Researcher: This site offers exposed strand edges, hydrophobic side chains and a nearby acidic patch, so a binder has to satisfy backbone hydrogen bonds, nonpolar surface and charge together. The target is an inhibitor I9 domain-containing protein from Conidiobolus coronatus, and the binder is a nanobody.

Target sequence: MESHGLYIITLKEKKDIQLLEDIKSKVLDSVKNLGGNIVENDHNITAAEAEINNVLFVNLPHDDYDKLLDNPHVETVAPLVVV

Starting nanobody: EVQLLESGGGLVQAGDSLRLSCAASGRTSSINEVGWFRQAPGKEREFVAAILWPLGIAYYADSVKGRFTISRDNAKNTVYLQMNSLKPEDTAIYYCAANNAPGLIFYPKAEGYDYWGQGTQVTVSS

Structure prediction before any mutation:
């Protein structure tokens, strides 16, 4: 039984690229504090549109993934499944 | 309910590019996932790529990642497959398919799709 799974995080900020880089760093810290990590999208999953800058793919523990919503920059966190 | 029509196939040389289109009509507001499959003579239909409608997130088979790009145009209810650096082994009939299963779930299997187009032939000569 896997303790961690793949999740998509959407961020409230959508447009300001420089601000988004700062926000992503802060959200990554929250992910690490929950025992997760960022997933580099170098395999099979990616944002299909170049303008989508407000999405992160991460591993998070299934038990605590929703605590990421405590980060004020996070809009949603949802599991991503490949069947 | 949902009708899918592929176009853009043809005969090209190895190394060339082609862009396939999948135009959706009917009850398109219920579509959640659009995928591309291909079938070469004597082979089983295989998954190529899919896009999840809500977030525009794409999933690719290993054999095409880095060469193929799936995208969408919501205003036209159309999904595209940009195929670059084509190889003879990419020769196949390409089908688009759709499902309305909710959630952030990719189905890289034909059984996960309810609606299918008629297919468009892509032939890559060496």

How do they meet?

Modeller: The structures and binding effects here all come from computation, so they are plausible estimates rather than measurements. Numbering is sequential along each chain, with no antibody scheme. The binder's CDR2 and adjoining framework pair with the backbone of target N44, T46 and A48, while CDR3 pairs with target V81 and V83. Each variant is compared with the incumbent, the best design so far.

Researcher: Binder I105, in CDR3, rests against target V81. Is I105V predicted to be a stronger binder or a weaker one?

Modeller: Neither; it is predicted to bind about equally, so the starting design stays. Valine still meets V81, which suggests that isoleucine's extra carbon contributes little.

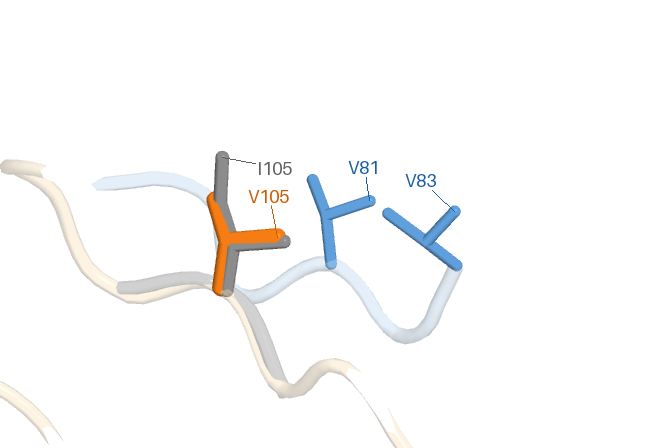
Binder change I105V beside target V81 and V83, with the old side chain gray, the new one orange and target residues blue. The close-ups each come from a single predicted structure, whose polar contacts are dashed; the text counts only contacts that most of the models share.

Researcher: Binder P108, also in CDR3, lies against target V82. Does the P108T variant hold on more tightly?

Modeller: Seemingly yes, in the prediction, and it becomes the incumbent. Threonine gives up the V82 contact but hydrogen-bonds to the backbone of target V83 through both its main chain and its side chain. Binder I105 now reaches V83 too. Proline has neither an amide hydrogen nor a hydroxyl, so the gain probably comes from satisfying more of the target's strand end.

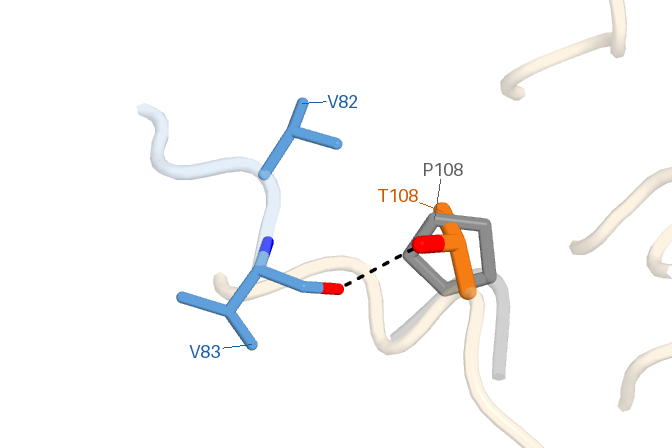
Binder change P108T with target V82 and V83.

Researcher: With binder I105 now touching target V81 and V83, how does I105V affect the thermodynamic favourability of binding?

Modeller: It is essentially unaffected in the prediction. Valine keeps both contacts, so either branched side chain seems sufficient. The incumbent keeps isoleucine.

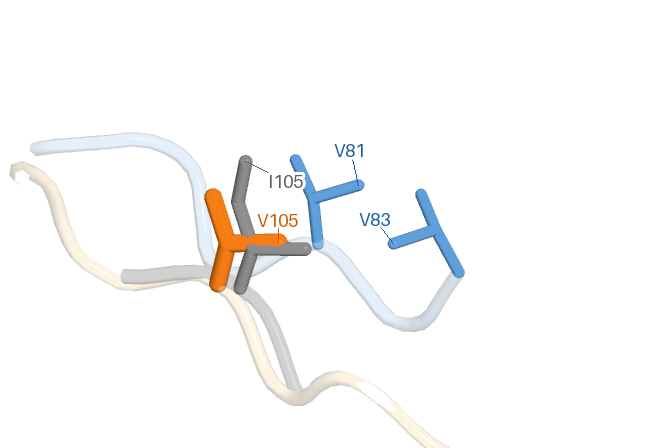
Binder change I105V with target V81 and V83.

Researcher: Binder Y59, in CDR2, covers target N44, I45 and V82. Should I prioritize Y59I?

Modeller: There is no particular reason to; predicted binding is about the same, and tyrosine stays. Isoleucine keeps I45 and V82 but leaves N44, which binder K65 now touches and hydrogen-bonds to. The aromatic ring appears dispensable.

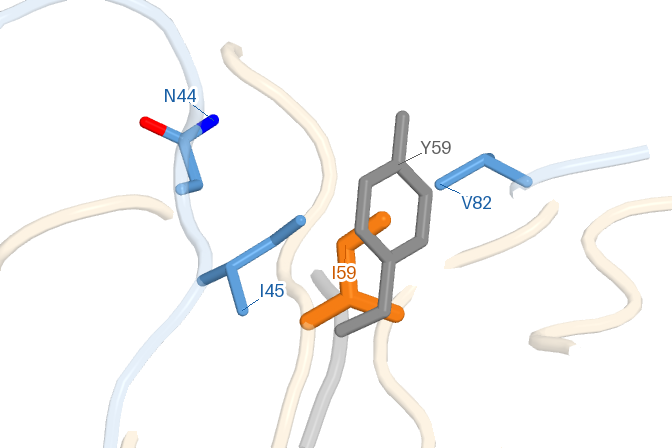
Binder change Y59I with target N44, I45 and V82.

Researcher: Binder F106, in CDR3, sits against target L80 and V82, and its backbone bonds to V81 and V83. True or false: F106L would boost affinity.

Modeller: False; predicted affinity stays about level, and the change is not kept. Leucine preserves the backbone bonds but loses the side-chain packing. Elsewhere, binder I57 gains target I45, while binder I51 and L55 lose target A48 and I8 respectively. The backbone pairing may matter more here than the ring.

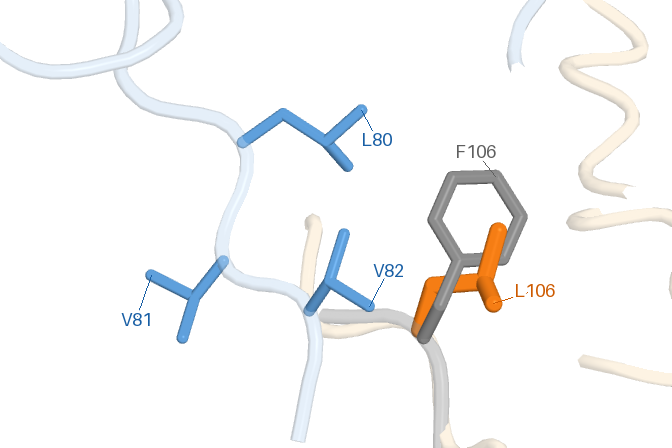
Binder change F106L with target L80, V81 and V82.

Researcher: Back to binder Y59, over target N44, I45 and V82. Is Y59H stronger or weaker than the incumbent?

Modeller: Neither; the two are predicted to bind similarly, so tyrosine remains. Histidine touches all three residues, and binder K65 again hydrogen-bonds to N44. The position seems to accept quite different side chains that cover I45 and V82.

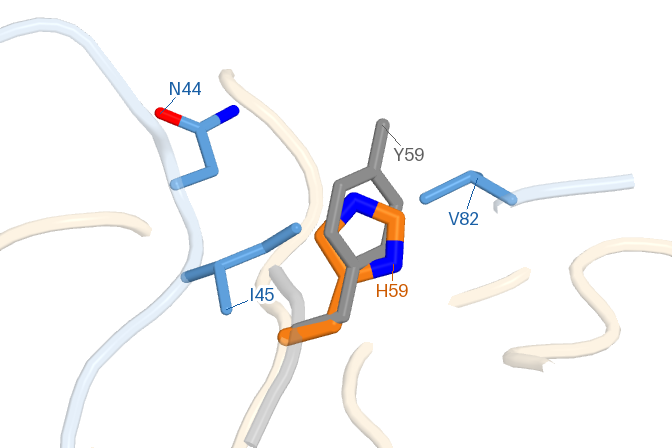
Binder change Y59H with target N44, I45 and V82.

Researcher: Binder A58, in CDR2, makes just a backbone hydrogen bond with target T46. Does A58I grip more tightly?

Modeller: Seemingly yes; its predicted grip improves, and it joins P108T in the incumbent. Isoleucine keeps the bond and adds packing against target T46, A47 and A48. Binder R72 switches its salt bridge from target E49 to E51, while binder I51 loses target A48 and binder L55 eases away from target I8. A beta-branched side chain suits a strand, and this one probably covers surface that alanine cannot reach.

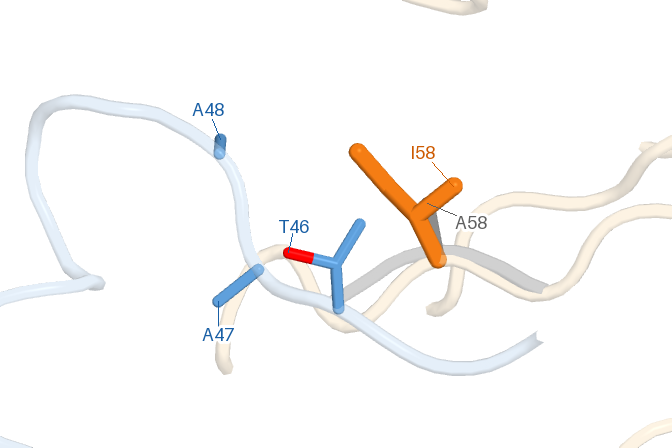
Binder change A58I with target T46, A47 and A48.

Researcher: Binder L55, in CDR2, now only grazes target I8, T10 and E51. What does L55H do to the favourability of binding?

Modeller: It goes up in the prediction, and the change is carried forward. Histidine merely brushes target E51, while binder L104 gains contact with target I8. A polar ring may suit the acidic neighbourhood better than a poorly buried leucine, but these sparse contacts don't settle the reason.

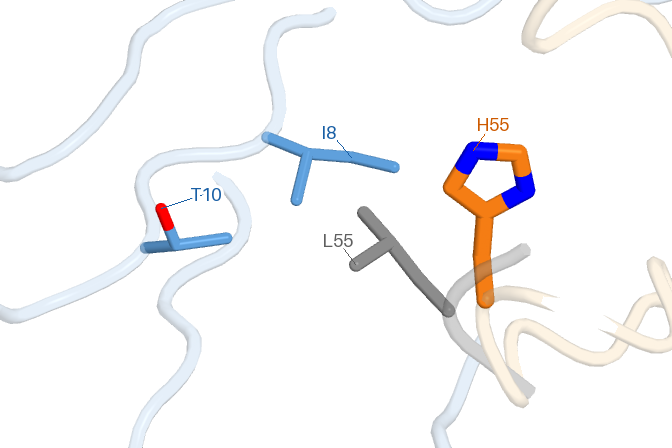
Binder change L55H with target I8 and T10.

Researcher: In this incumbent, binder I105 still contacts target V81 and V83. Is I105V worth prioritizing now?

Modeller: Not particularly; predicted binding is about unchanged, and isoleucine stays. Valine again keeps both contacts, so the tolerance holds even with CDR2 altered.

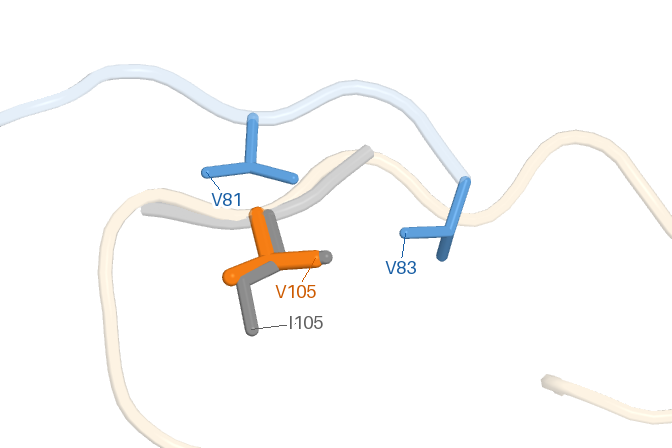
Binder change I105V with target V81 and V83.

Researcher: Binder L52, in CDR2, makes only glancing contact with target L80. True or false: L52F would raise affinity.

Modeller: False; predicted affinity falls sharply, and leucine stays. Phenylalanine finds no stable contact with the target. Binder L104 loses target I8, though binder H55 gains target T10. The larger ring may disturb how the binder's loops sit together, which would explain a large effect from a peripheral residue.

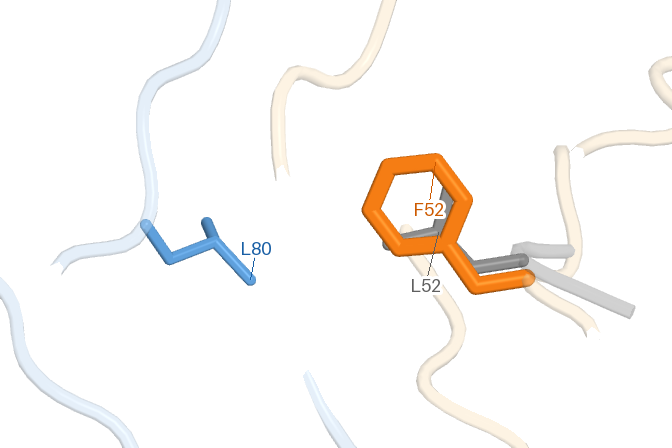
Binder change L52F with target L80.

Researcher: Binder I58 now lies against target T46 and A48, with its backbone bonded to T46. Is the reversion I58A stronger or weaker?

Modeller: Much weaker, by prediction, so isoleucine is retained. The backbone bond survives, but the side-chain packing goes. Binder I51 returns to target A48, and binder R72 moves back from target E51 to E49. This supports the inference that the isoleucine side chain matters, directly or by setting the loop's position.

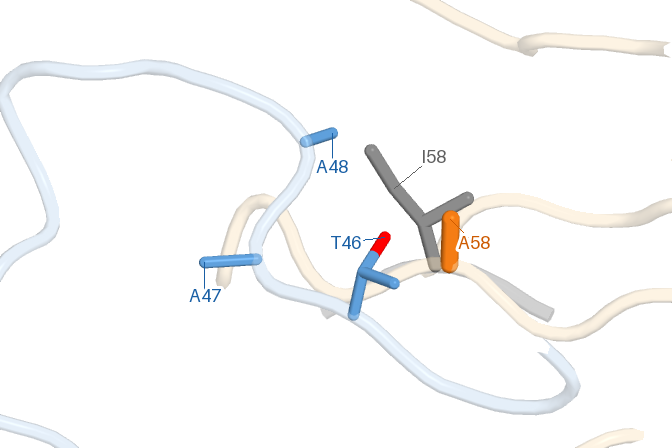
Binder change I58A with target T46, A47 and A48.

Researcher: Binder G56, in CDR2, makes a backbone hydrogen bond with target A48. Does G56K hold the target more tightly?

Modeller: Seemingly not; its predicted grip loosens greatly, and glycine stays. Lysine keeps the bond, lies against target E49 and forms a salt bridge with it. However, binder R72 loses its bridge to target E51, and binder L104 loses target I8. The new ion pair apparently cannot repay the cost of fitting a side chain here.

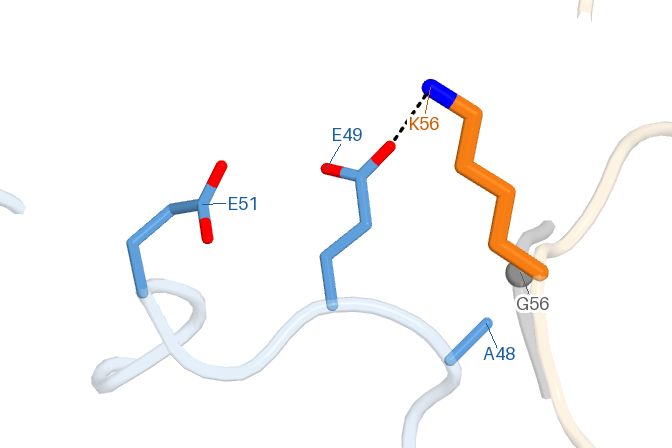
Binder change G56K with target A48, E49 and E51.

Researcher: Binder L104, in CDR3, contacts target I8 and L80 and pairs with the backbone of V81. How does L104I affect the favourability of binding?

Modeller: It is about unaffected in the prediction, and leucine is kept. Isoleucine only skims target I8, A78, P79 and V81, without the backbone bond, and binder F106 loses target V82. Meanwhile, binder I57 gains target I45 and binder I58 gains target A47. Those CDR2 gains may offset the looser CDR3.

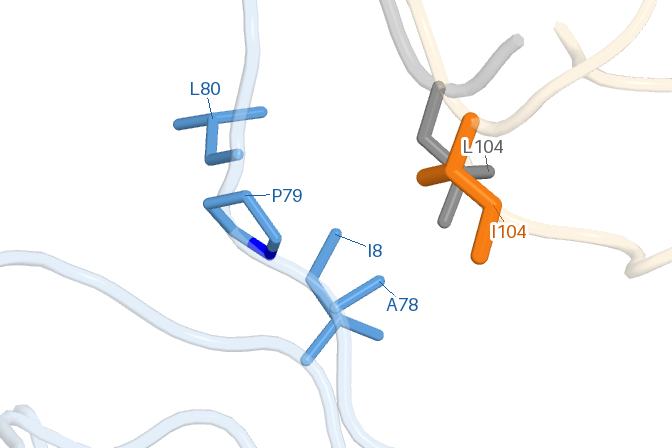
Binder change L104I with target I8, A78, P79 and L80.

Researcher: Binder G56 again, bonded through its backbone to target A48. Should I prioritize G56L?

Modeller: No, deprioritize it; predicted binding falls. Leucine keeps the bond and touches target A48 and E51, while binder H55 gains target T10 and binder I58 gains target A47. But binder R72 loses its bridge to E51, and binder I105 loses target V81. As with lysine, the added contacts seem to come at the expense of the overall fit.

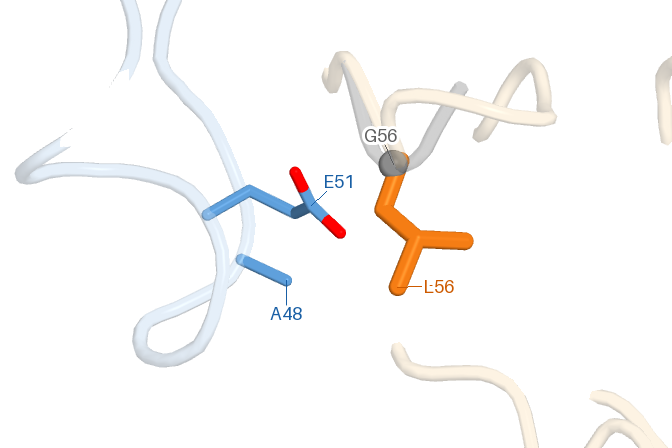
Binder change G56L with target A48 and E51.

Researcher: Binder F106 covers target L80 and V82 and pairs with the backbone of V81 and V83. True or false: F106Y would boost affinity.

Modeller: False; it is predicted to be far worse, and phenylalanine stays. The variant has no reliable bound arrangement, so its contacts can't be interpreted. Since leucine is tolerated in an earlier design, the trouble may be the extra length or polarity of a hydroxyl in hydrophobic surroundings.

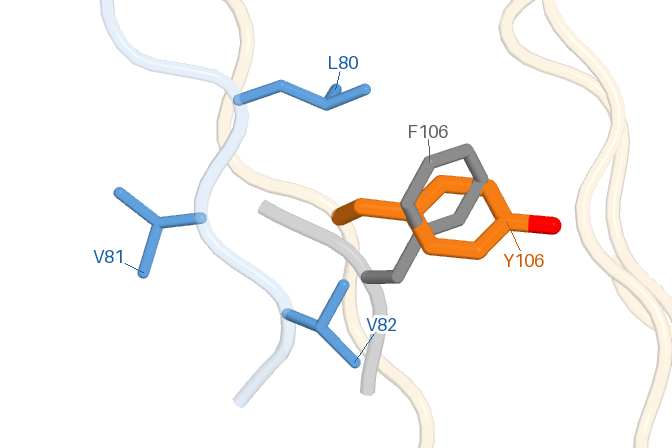
Binder change F106Y with target L80, V81 and V82.

Researcher: G56A adds just a methyl group where the binder's backbone bonds to target A48. Is that variant stronger or weaker?

Modeller: Weaker, by prediction, so glycine remains. The backbone bond persists and binder H55 gains target T10, but binder I105 loses target V81, and the bridge from binder R72 to target E51 goes. Alanine, leucine and lysine all lose that bridge and all fare worse. The loop probably needs glycine's backbone freedom or its lack of bulk.

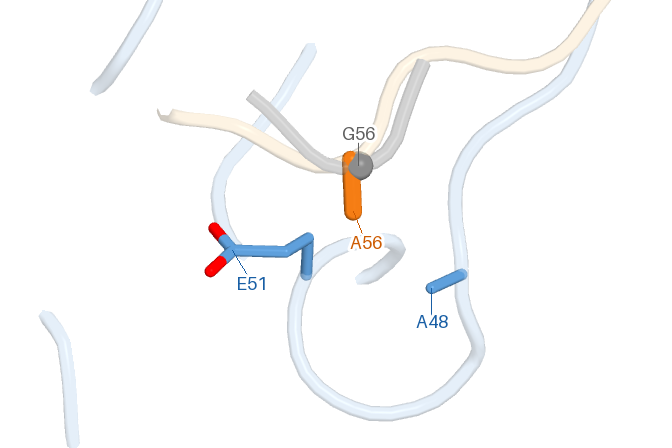
Binder change G56A with target A48 and E51.

Researcher: Binder H55 just brushes target E51. Does H55D hold on more tightly?

Modeller: Seemingly not; its predicted grip is much looser, and histidine stays. Aspartate only grazes target I52. Binder R72 shifts from target E51 to E49, and binder L104 loses target I8. Repulsion from the target's glutamates is a plausible cause, and would fit aspartate faring badly where histidine improves on leucine.

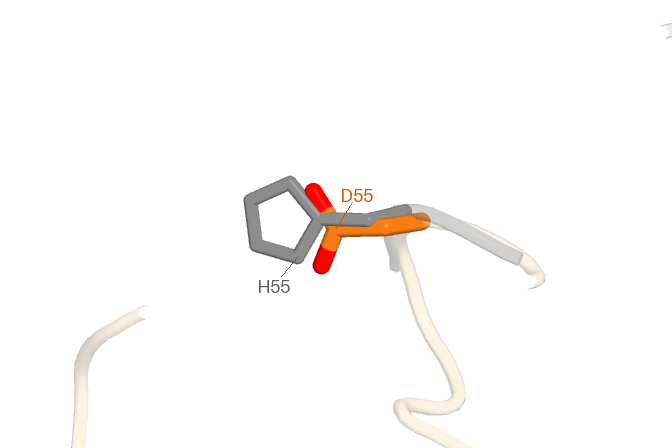
Binder change H55D, with no target residue close enough to be drawn.

Researcher: Which design comes out best overall?

Modeller: The one carrying L55H/A58I/P108T. It is predicted to bind far better than the start, with moderate confidence in the modelled interface.

Final nanobody: EVQLLESGGGLVQAGDSLRLSCAASGRTSSINEVGWFRQAPGKEREFVAAILWPHGIIYYADSVKGRFTISRDNAKNTVYLQMNSLKPEDTAIYYCAANNAPGLIFYTKAEGYDYWGQGTQVTVSS

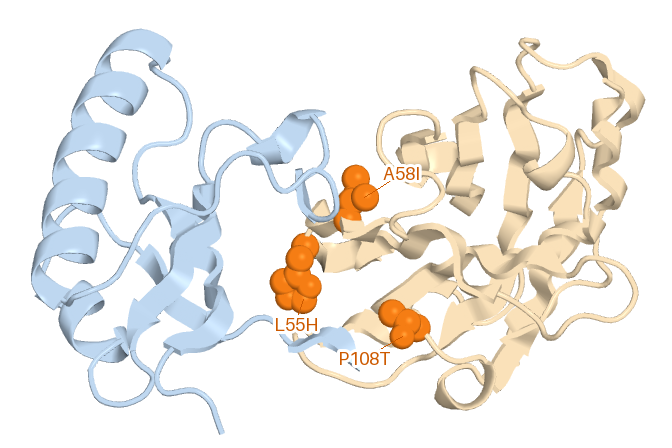
The whole final complex, with the target pale blue, the binder pale orange and side chains that differ from the start as orange spheres.

Researcher: What does this target want from a binder?

Modeller: The predictions favor backbone pairing along two stretches, backed by hydrophobic packing. Binder G56, I58 and Y60 pair with target A48, T46 and N44, while binder L104, F106 and T108 pair with target V81 and V83. Around these, binder I57 covers target I8 and F57, binder Y107 meets target V83, binder D62 bonds to target N44, and binder R72 bridges to target E51, though those four binder positions are untested.

For side chains, the predictions favor isoleucine over alanine at binder position 58, threonine with its hydrogen bonds at 108, histidine at 55 and glycine at 56. There is latitude elsewhere in the binder: tyrosine, isoleucine or histidine at 59, leucine or isoleucine at 104, isoleucine or valine at 105, and phenylalanine or leucine at 106.

They disfavor aspartate at binder position 55, phenylalanine at 52, tyrosine at 106 and every side chain tried at 56, even one that adds a salt bridge. New contacts appear to help only when the surrounding fit can accommodate them.